Biochemist: The target is a T-box domain-containing protein from Bilateria.

Target sequence: MFPTVRVSFSGVQPDARYIVLLDIVPVDNKRYRYAYHRSSWLVAGKADPPSPARLYAHPDCPFTGDQLRKQVVSFEKVKLTNNEMDKQGHIVLNSMHKYQPRIHLVKRRHNAPNVPVNDLEAEQFRTYVFPETVFTAVTAYQNQLVSAREQISRM

Starting binder sequence: EVHVKIYGFIDIDAKKASPEIIQNGVVFIRNYILAYFEGPEKDMLLNLLRRYVKSKSKKEKERLFKKIEKKVRKRAKELGKDIRIKVKNF

Modelled complex:
């Protein structure tokens, strides 16, 4: 996932319980291709049907507010896949499509059961979006083809 | 009341990095410029980035990158953001 999403929180209630969630949503209804001779993404057509949205809960949840304010919450271990039959909890994306990572901070009600968040709209939450984190998903095979031509010139 | 600080990390060894990683670094910087700069300064930075991408000279790429990095880090500090940009072995 690019960039590696790492966030910290301030202004949280120290005694409250929080869940930090990541999802990755399409930015538009377009499919892209990489034109290595132009070093750019070009629109290639209409987007493929999206995979169902998946909320990824940070594995160290729940956090107390005190824990959150003292650390950086990192999603560096999250795995992305184009395999729609994935059963390992990876986030399924369409290759060559543009995506926006989103961070959701859920405040659990006092004494609420410690169960996974299945319906974000049933919770007290806020969503944080950082435009700089928009990316185009690519496969390893597609990446290798581009690498053969573009590796030295891209930076 | 709740404030969220994002840590944007670009840590690229240009000798070892895949084209995907390098392109994602460029896209992150471009998106940062589009989101957090305005007017003539935005246009200047986008032009520097375009020249960086197209340049075949390691010396020119390093010079252009250092100019962009300086402005982006300054803007990040003004916004209370923390950003780490490393590109080495141009």
């Amino acid at each position: 996932m690019f960039p590696t999403v790492r966030v910290s929180f301030s202004g949280v209630q120290p005694d409250a319980r929080y869940i930090v969630l990541l999802d990755i949503v399409p930015v538009d209804n377009k499919r892209y291709r990489y034109a290595y001779h132009r070093s750019s993404w070009l629109v290639a057509g209409k987007a493929d049907p999206p995979s169902p949205a998946r909320l990824y809960a940070h594995p160290d949840c729940p956090f107390t507010g005190d824990q959150l304010r003292k650390q950086v919450v990192s999603f560096e271990k999250v795995k992305l896949t184009n395999n729609e039959m994935d059963k390992q909890g990876h986030i399924v994306l369409n290759s060559m499509h543009k995506y926006q990572p989103r961070i959701h901070l859920v405040k659990r009600r006092h004494n609420a059961p410690n169960v996974p968040v299945n319906d974000l709209e049933a919770e007290q939450f806020r969503t944080y979006v950082f435009p700089e984190t928009v990316f185009t998903a690519v496969t390893a095979y597609q990446n290798q083809l581009v690498s053969a031509r573009e590796q030295i010139s891209r930076m | 009341e709740v404030h969220v600080k994002i840590y944007g990390f670009i840590d690229i060894d240009a000798k070892k990095a895949s084209p995907e990683i390098i392109q994602n670094g460029v896209v992150f910087i471009r998106n940062y410029i589009l989101a957090y700069f305005e007017g003539p300064e935005k246009d200047m930075l986008l032009n520097l980035l375009r020249r960086y991408v197209k340049s075949k000279s390691k010396k020119e790429k390093e010079r252009l990158f250092k100019k962009i990095e300086k402005k982006v880090r300054k803007r990040a500090k003004e916004l209370g953001k923390d950003i780490r940009i490393k590109v080495k072995n141009f």

Structural biologist: All structures and outcomes here are computed rather than measured, with each effect judged by comparing the scores of predicted interfaces.

Biochemist: How does a candidate with the binder swaps V2T, I21H and I22E fare?

Structural biologist: Binder V2 lies in a loop against target V12, while I21 and I22, in the first helix, have no consistent target partner. This is a predicted loss against the starting design, our baseline. The binder cannot be placed reliably, so no contacts single out a culprit.

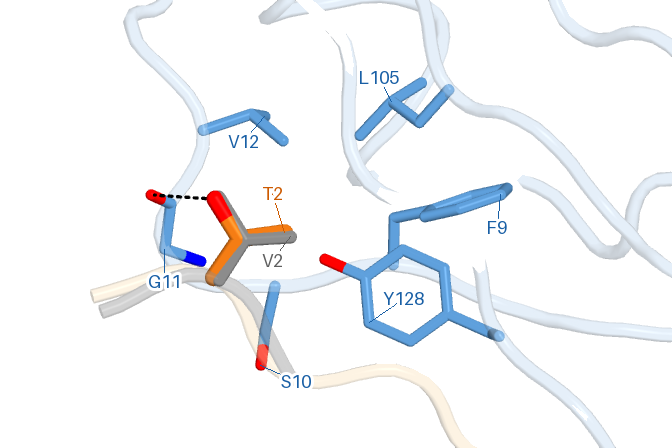
Binder V2T is shown near target V12 and L105, with the old side chain gray, the new one orange and target residues blue. The close-ups each come from a single predicted structure, whose polar contacts are dashed; a bond that most other predictions lack is treated as absent in the text.

Biochemist: What about N24I alone?

Structural biologist: N24, in the binder's first helix, grazes target T136. The candidate is inferior by the score and has no dependable pose. The site may prefer a polar amide to a branched hydrocarbon.

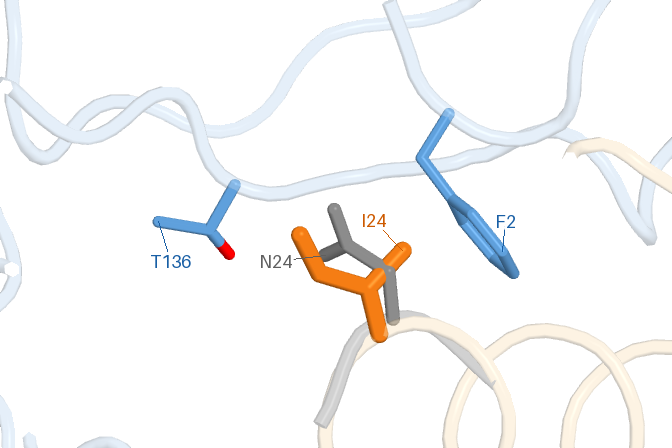
Binder N24I is overlaid on the baseline pose beside target F2 and T136.

Biochemist: And E20T, one turn earlier in that helix?

Structural biologist: Binder E20 rests against target V138. The swap brings a predicted loss and leaves the placement uncertain. Threonine may lack the reach or charge that glutamate supplies.

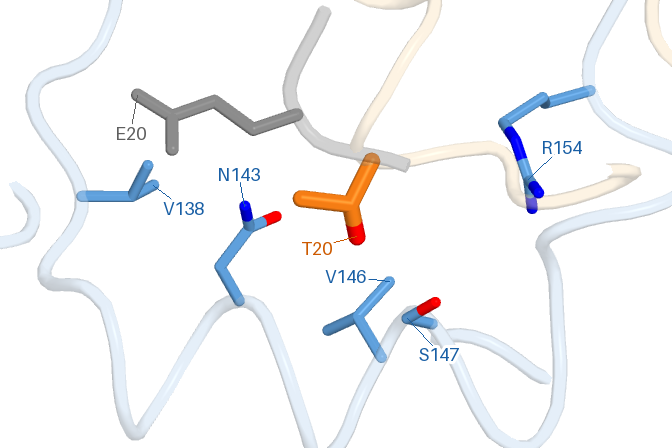
Binder E20T is overlaid on the baseline pose near target V138 and R154.

Biochemist: What happens with I10W, F28Y and K81F together?

Structural biologist: In the binder, strand residue I10 has no regular target contact, helix residue F28 leans on target E132, and loop residue K81 forms a salt bridge with that same glutamate. The score is essentially unchanged, so the baseline stays. In a shifted pose, binder W10 reaches target P3 and Y28 still meets target E132, but the salt bridge goes, as does binder F9's packing against target R6. Gains and losses may cancel.

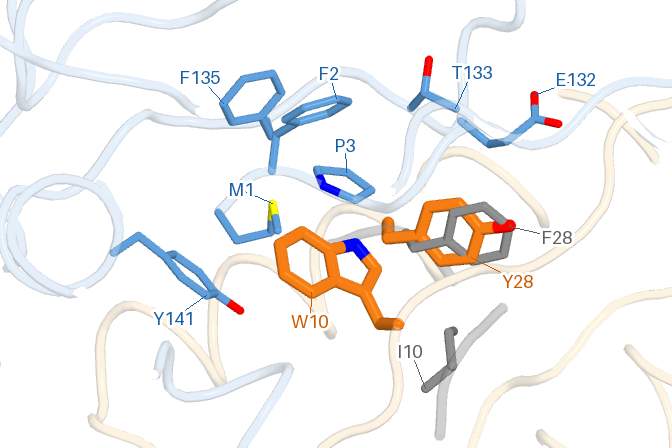
Binder F28Y and I10W appear with target F2, P3 and E132.

Biochemist: How about F9P with Y52F?

Structural biologist: Binder F9 lies against target R6, while Y52, in the binder's second helix, makes no lasting target contact. This candidate scores about level and is not kept. The pose moves: P9 only brushes target R6, and binder G8 gains a backbone hydrogen bond to that arginine. This may offset losing binder Q23's contact with target Y34 and binder K81's salt bridge.

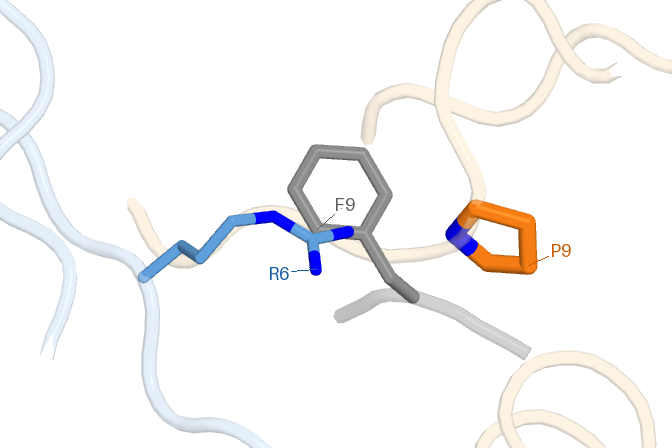
Binder F9P is shown beside target R6.

Biochemist: What do K5I and F28D do?

Structural biologist: Binder K5 pairs backbone to backbone with target S8, and F28 touches target E132. The result is a predicted loss, without a trustworthy pose. Aspartate might repel that glutamate, but the two swaps cannot be separated.

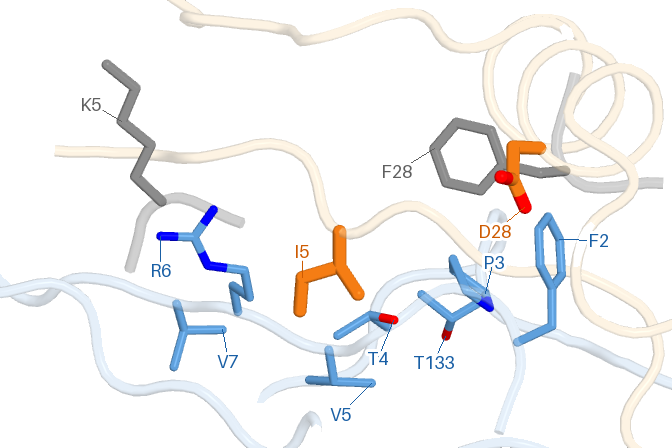
Binder K5I and F28D are overlaid on the baseline pose near target P3, R6 and T133.

Biochemist: And V2I, F9D and V27D?

Structural biologist: Binder V2 touches target V12, F9 meets target R6, and V27, in the first helix, skims target V134. Together they give a large predicted gain and become the baseline. The longer I2 spans target V12 and L105. D9 forms a salt bridge with target R6 and contacts target T4, while D27 hydrogen bonds to target W41. Binder Q23 also settles against that tryptophan, although binder R84 comes near the like-charged target R6. Fuller hydrophobic packing and matched polar partners probably both help, but no swap can take sole credit.

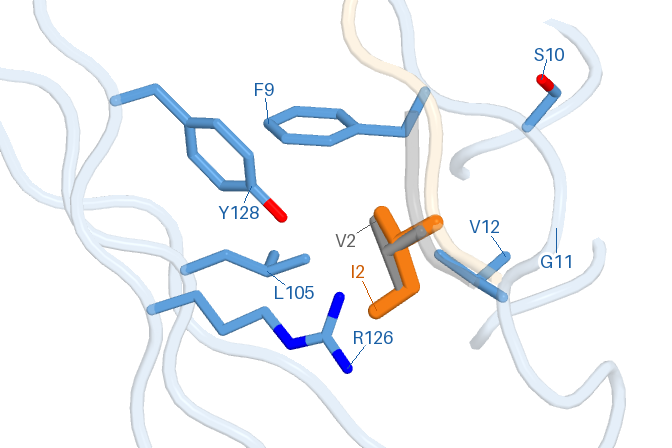
Binder V2I appears among target V12, L105, R126 and Y128.

Biochemist: From there, what about N24Y, Y52F and V53S?

Structural biologist: Binder N24 now hydrogen bonds to the backbone of target T136. Binder Y52 has no stable partner, and V53 just reaches target S39. By the score, the candidate is inferior. Y24 lies against target P3 and F135 instead, and the pose shifts. Binder Q23 gains a hydrogen bond to target Y34, but binder D9, E20 and F28 lose packing against target T4, Y36 and P3, respectively. The bulky ring may displace the helix.

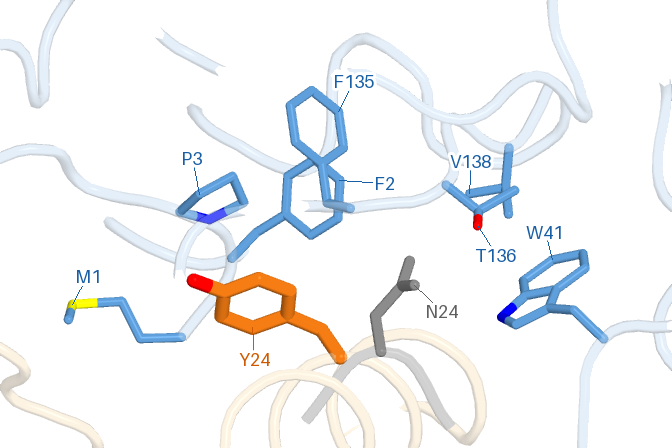
Binder N24Y is shown with target P3, F135 and T136.

Biochemist: What comes of V4N with I12N?

Structural biologist: Binder V4 nestles among target V7, F9, Y128 and F130, whereas binder I12 has no persistent contact. The predicted loss is large. The binder sits differently, and neither asparagine holds on to the target. A polar amide probably suits valine's hydrophobic patch poorly, though I12N may contribute.

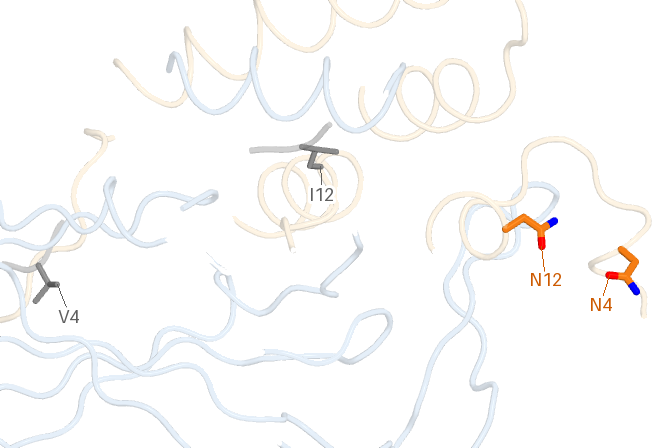
Binder V4N and I12N are shown with the old binder overlaid on the new pose and no target residue near enough to draw.

Biochemist: How does N24D do by itself?

Structural biologist: It replaces the binder amide that bonds to target T136's backbone, and it is far inferior by the score. D24 touches target F2 but lacks that bond. Binder D9 also leaves target T4, and binder R84 moves away from target R6. Aspartate is about asparagine's size, so the likely trouble is its charge or its inability to donate a hydrogen bond.

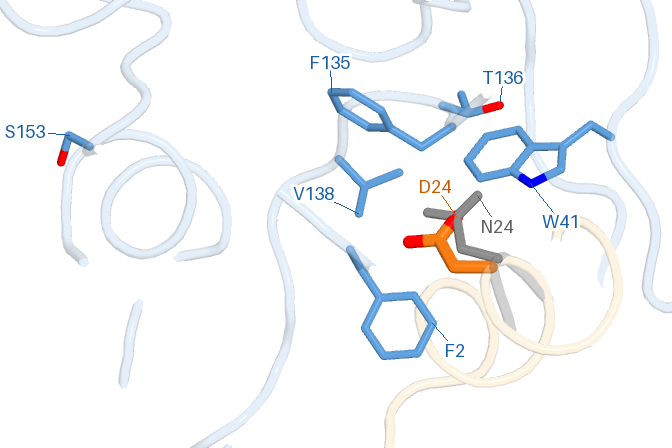
Binder N24D appears near target F2, F135 and T136.

Biochemist: What about I10L, E20D and F90T?

Structural biologist: Binder E20 now lies against target Y34, Y36, W41 and V138, hydrogen bonding to that Y36. Binder I10 and the terminal F90 lack steady partners. A large predicted loss follows. In a shifted pose, D20 keeps the other contacts but loses target Y36, while binder D9 adds packing against target R6. With the charge preserved, shorter reach is a plausible cause, though the other swaps may matter.

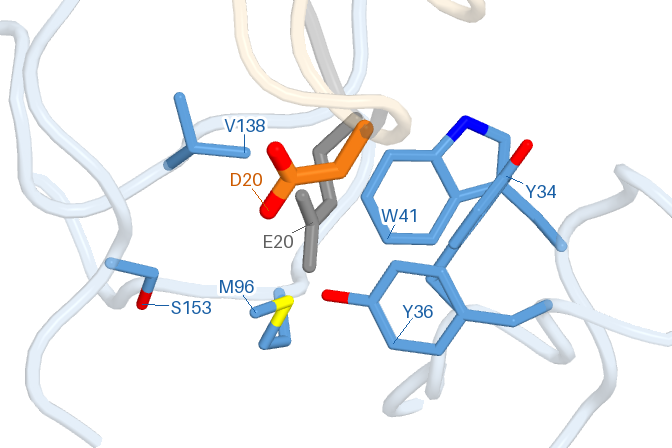
Binder E20D is shown among target Y34, Y36, W41 and V138.

Biochemist: And E20S, V26E and A35D?

Structural biologist: All lie in the binder's first helix. E20 occupies that aromatic cluster, V26 has no regular contact, and A35 touches target P131. This candidate is far inferior by the score, and its placement is unresolved. Serine may be too short, or aspartate unwelcome against proline's nonpolar ring.

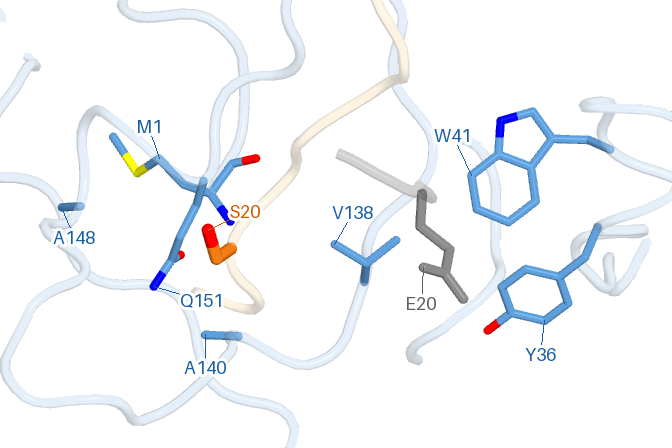
Binder E20S is overlaid on the baseline pose near target Y36, W41 and V138.

Biochemist: What is the effect of I2L with N31I?

Structural biologist: Binder I2 contacts target V12 and L105. Binder N31, in the first helix, touches target E132 and hydrogen bonds to target V134's backbone. The pair produces a large predicted loss. L2 trades target V12 for R126, and I31 meets target P131 and E132 without the hydrogen bond. Binder I6 gains target V5, but binder V4 and I6 lose target V7, and binder Y7 loses its hydrogen bond to target S8. Both helix and strand may be less well seated.

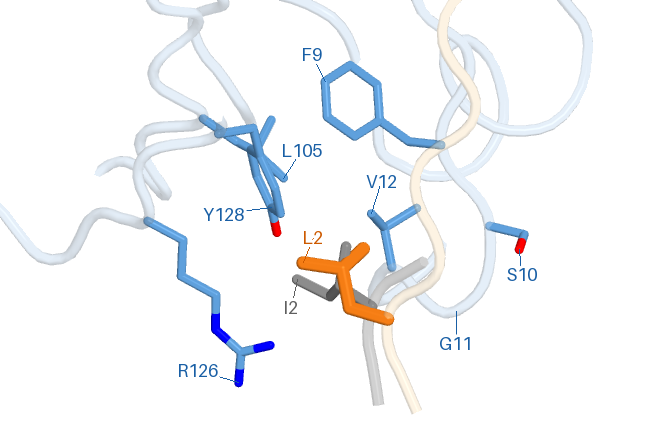
Binder I2L appears with target V12, L105 and R126.

Biochemist: How do I6L and N24Q fare?

Structural biologist: Binder I6 sits in the strand against target V7 and F130, and N24 bonds to target T136's backbone. This candidate is superior by the score, so both swaps join the baseline. L6 contacts target F130 and E132. Q24 keeps the backbone bond and adds target F2, although binder D9 loses target T4. Glutamine may help by offering the same amide on a longer arm, but its effect is not isolated.

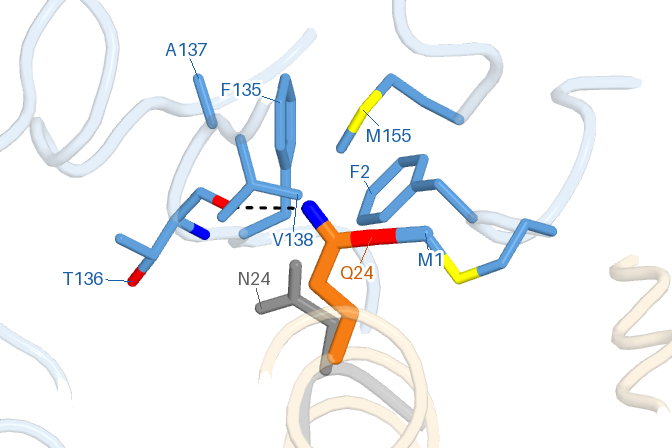
Binder N24Q is shown beside target F2, T136 and V138.

Biochemist: What about I2N, H3L and I12M?

Structural biologist: Binder I2 now touches target V12, L105 and R126. Binder H3 pairs with target S10 through the backbone, and binder I12 has no settled partner. Here the predicted loss is large. N2 only skims its surroundings, L3 retains the backbone pairing, and M12 reaches target I152. Binder Y7 loses its hydrogen bond to target S8. Weaker hydrophobic packing at position 2 seems a likely contributor.

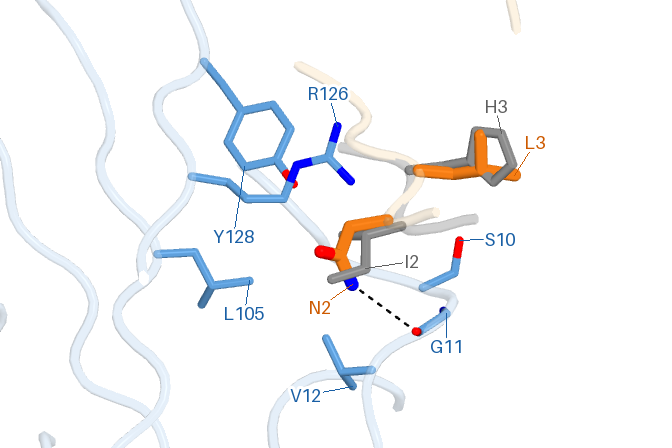
Binder I2N and H3L appear near target S10, V12, L105 and R126.

Biochemist: And G8V?

Structural biologist: G8, in the binder's strand, makes only glancing contact with target T4. The swap yields a predicted gain and is kept. V8 rests against target P3. Valine probably helps by covering that nonpolar ring, and it also favors strand geometry more than glycine does.

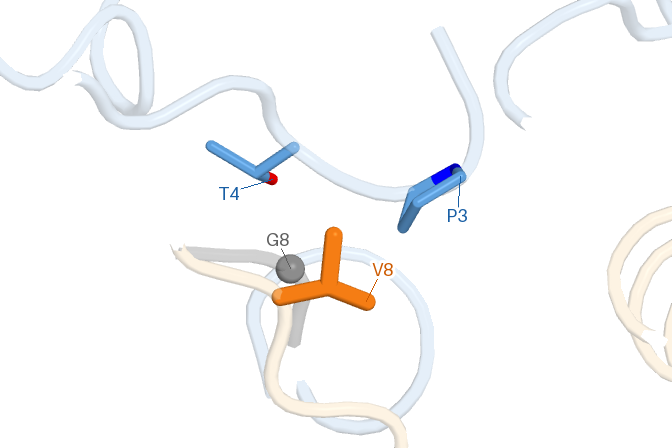
Binder G8V is shown with target P3 and T4.

Biochemist: Which design ranks highest overall?

Structural biologist: The one carrying V2I, I6L, G8V, F9D, N24Q and V27D. It is far superior to the start by the score, with a confidently predicted interface.

Its sequence: EIHVKLYVDIDIDAKKASPEIIQQGVDFIRNYILAYFEGPEKDMLLNLLRRYVKSKSKKEKERLFKKIEKKVRKRAKELGKDIRIKVKNF

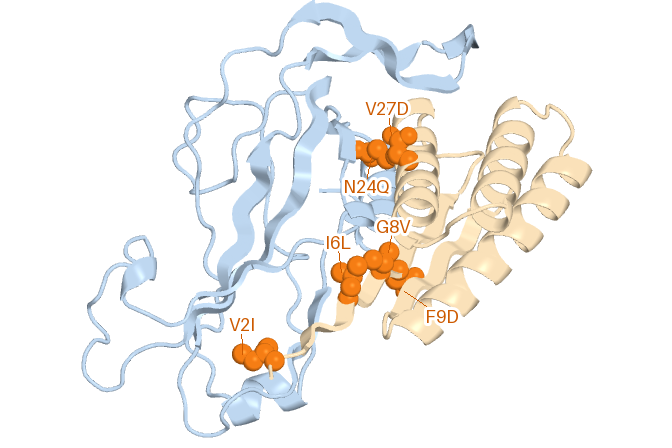
The whole final complex shows the target in pale blue and the binder in pale orange, with side chains that differ from the start as orange spheres.

Biochemist: So what does this target want from a binder?

Structural biologist: The predictions favor a strand whose H3, K5 and Y7 pair through the backbone with target S10, S8 and R6. Hydrophobic binder side chains accompany it: I2 against target V12 and L105, V4 and L6 around target F130, and V8 against target P3. Binder D9 is retained, but its salt bridge is not among the final contacts, so its role is less certain.

Along the binder's first helix, they favor polar groups with the right reach: glutamate at 20 for target Y36, an amide at 24 and 31 for the backbones of target T136 and V134, and aspartate at 27 for target W41. Binder F28, Y32, Y36 and K81 surround target E132, while the small binder A35 meets target P131.

They disfavor shortening binder E20 or giving up the amide at 24. Polar residues at binder positions 2 and 4, acids at 28 and 35, and isoleucine at 31 also look best avoided, though that evidence comes only from combined swaps.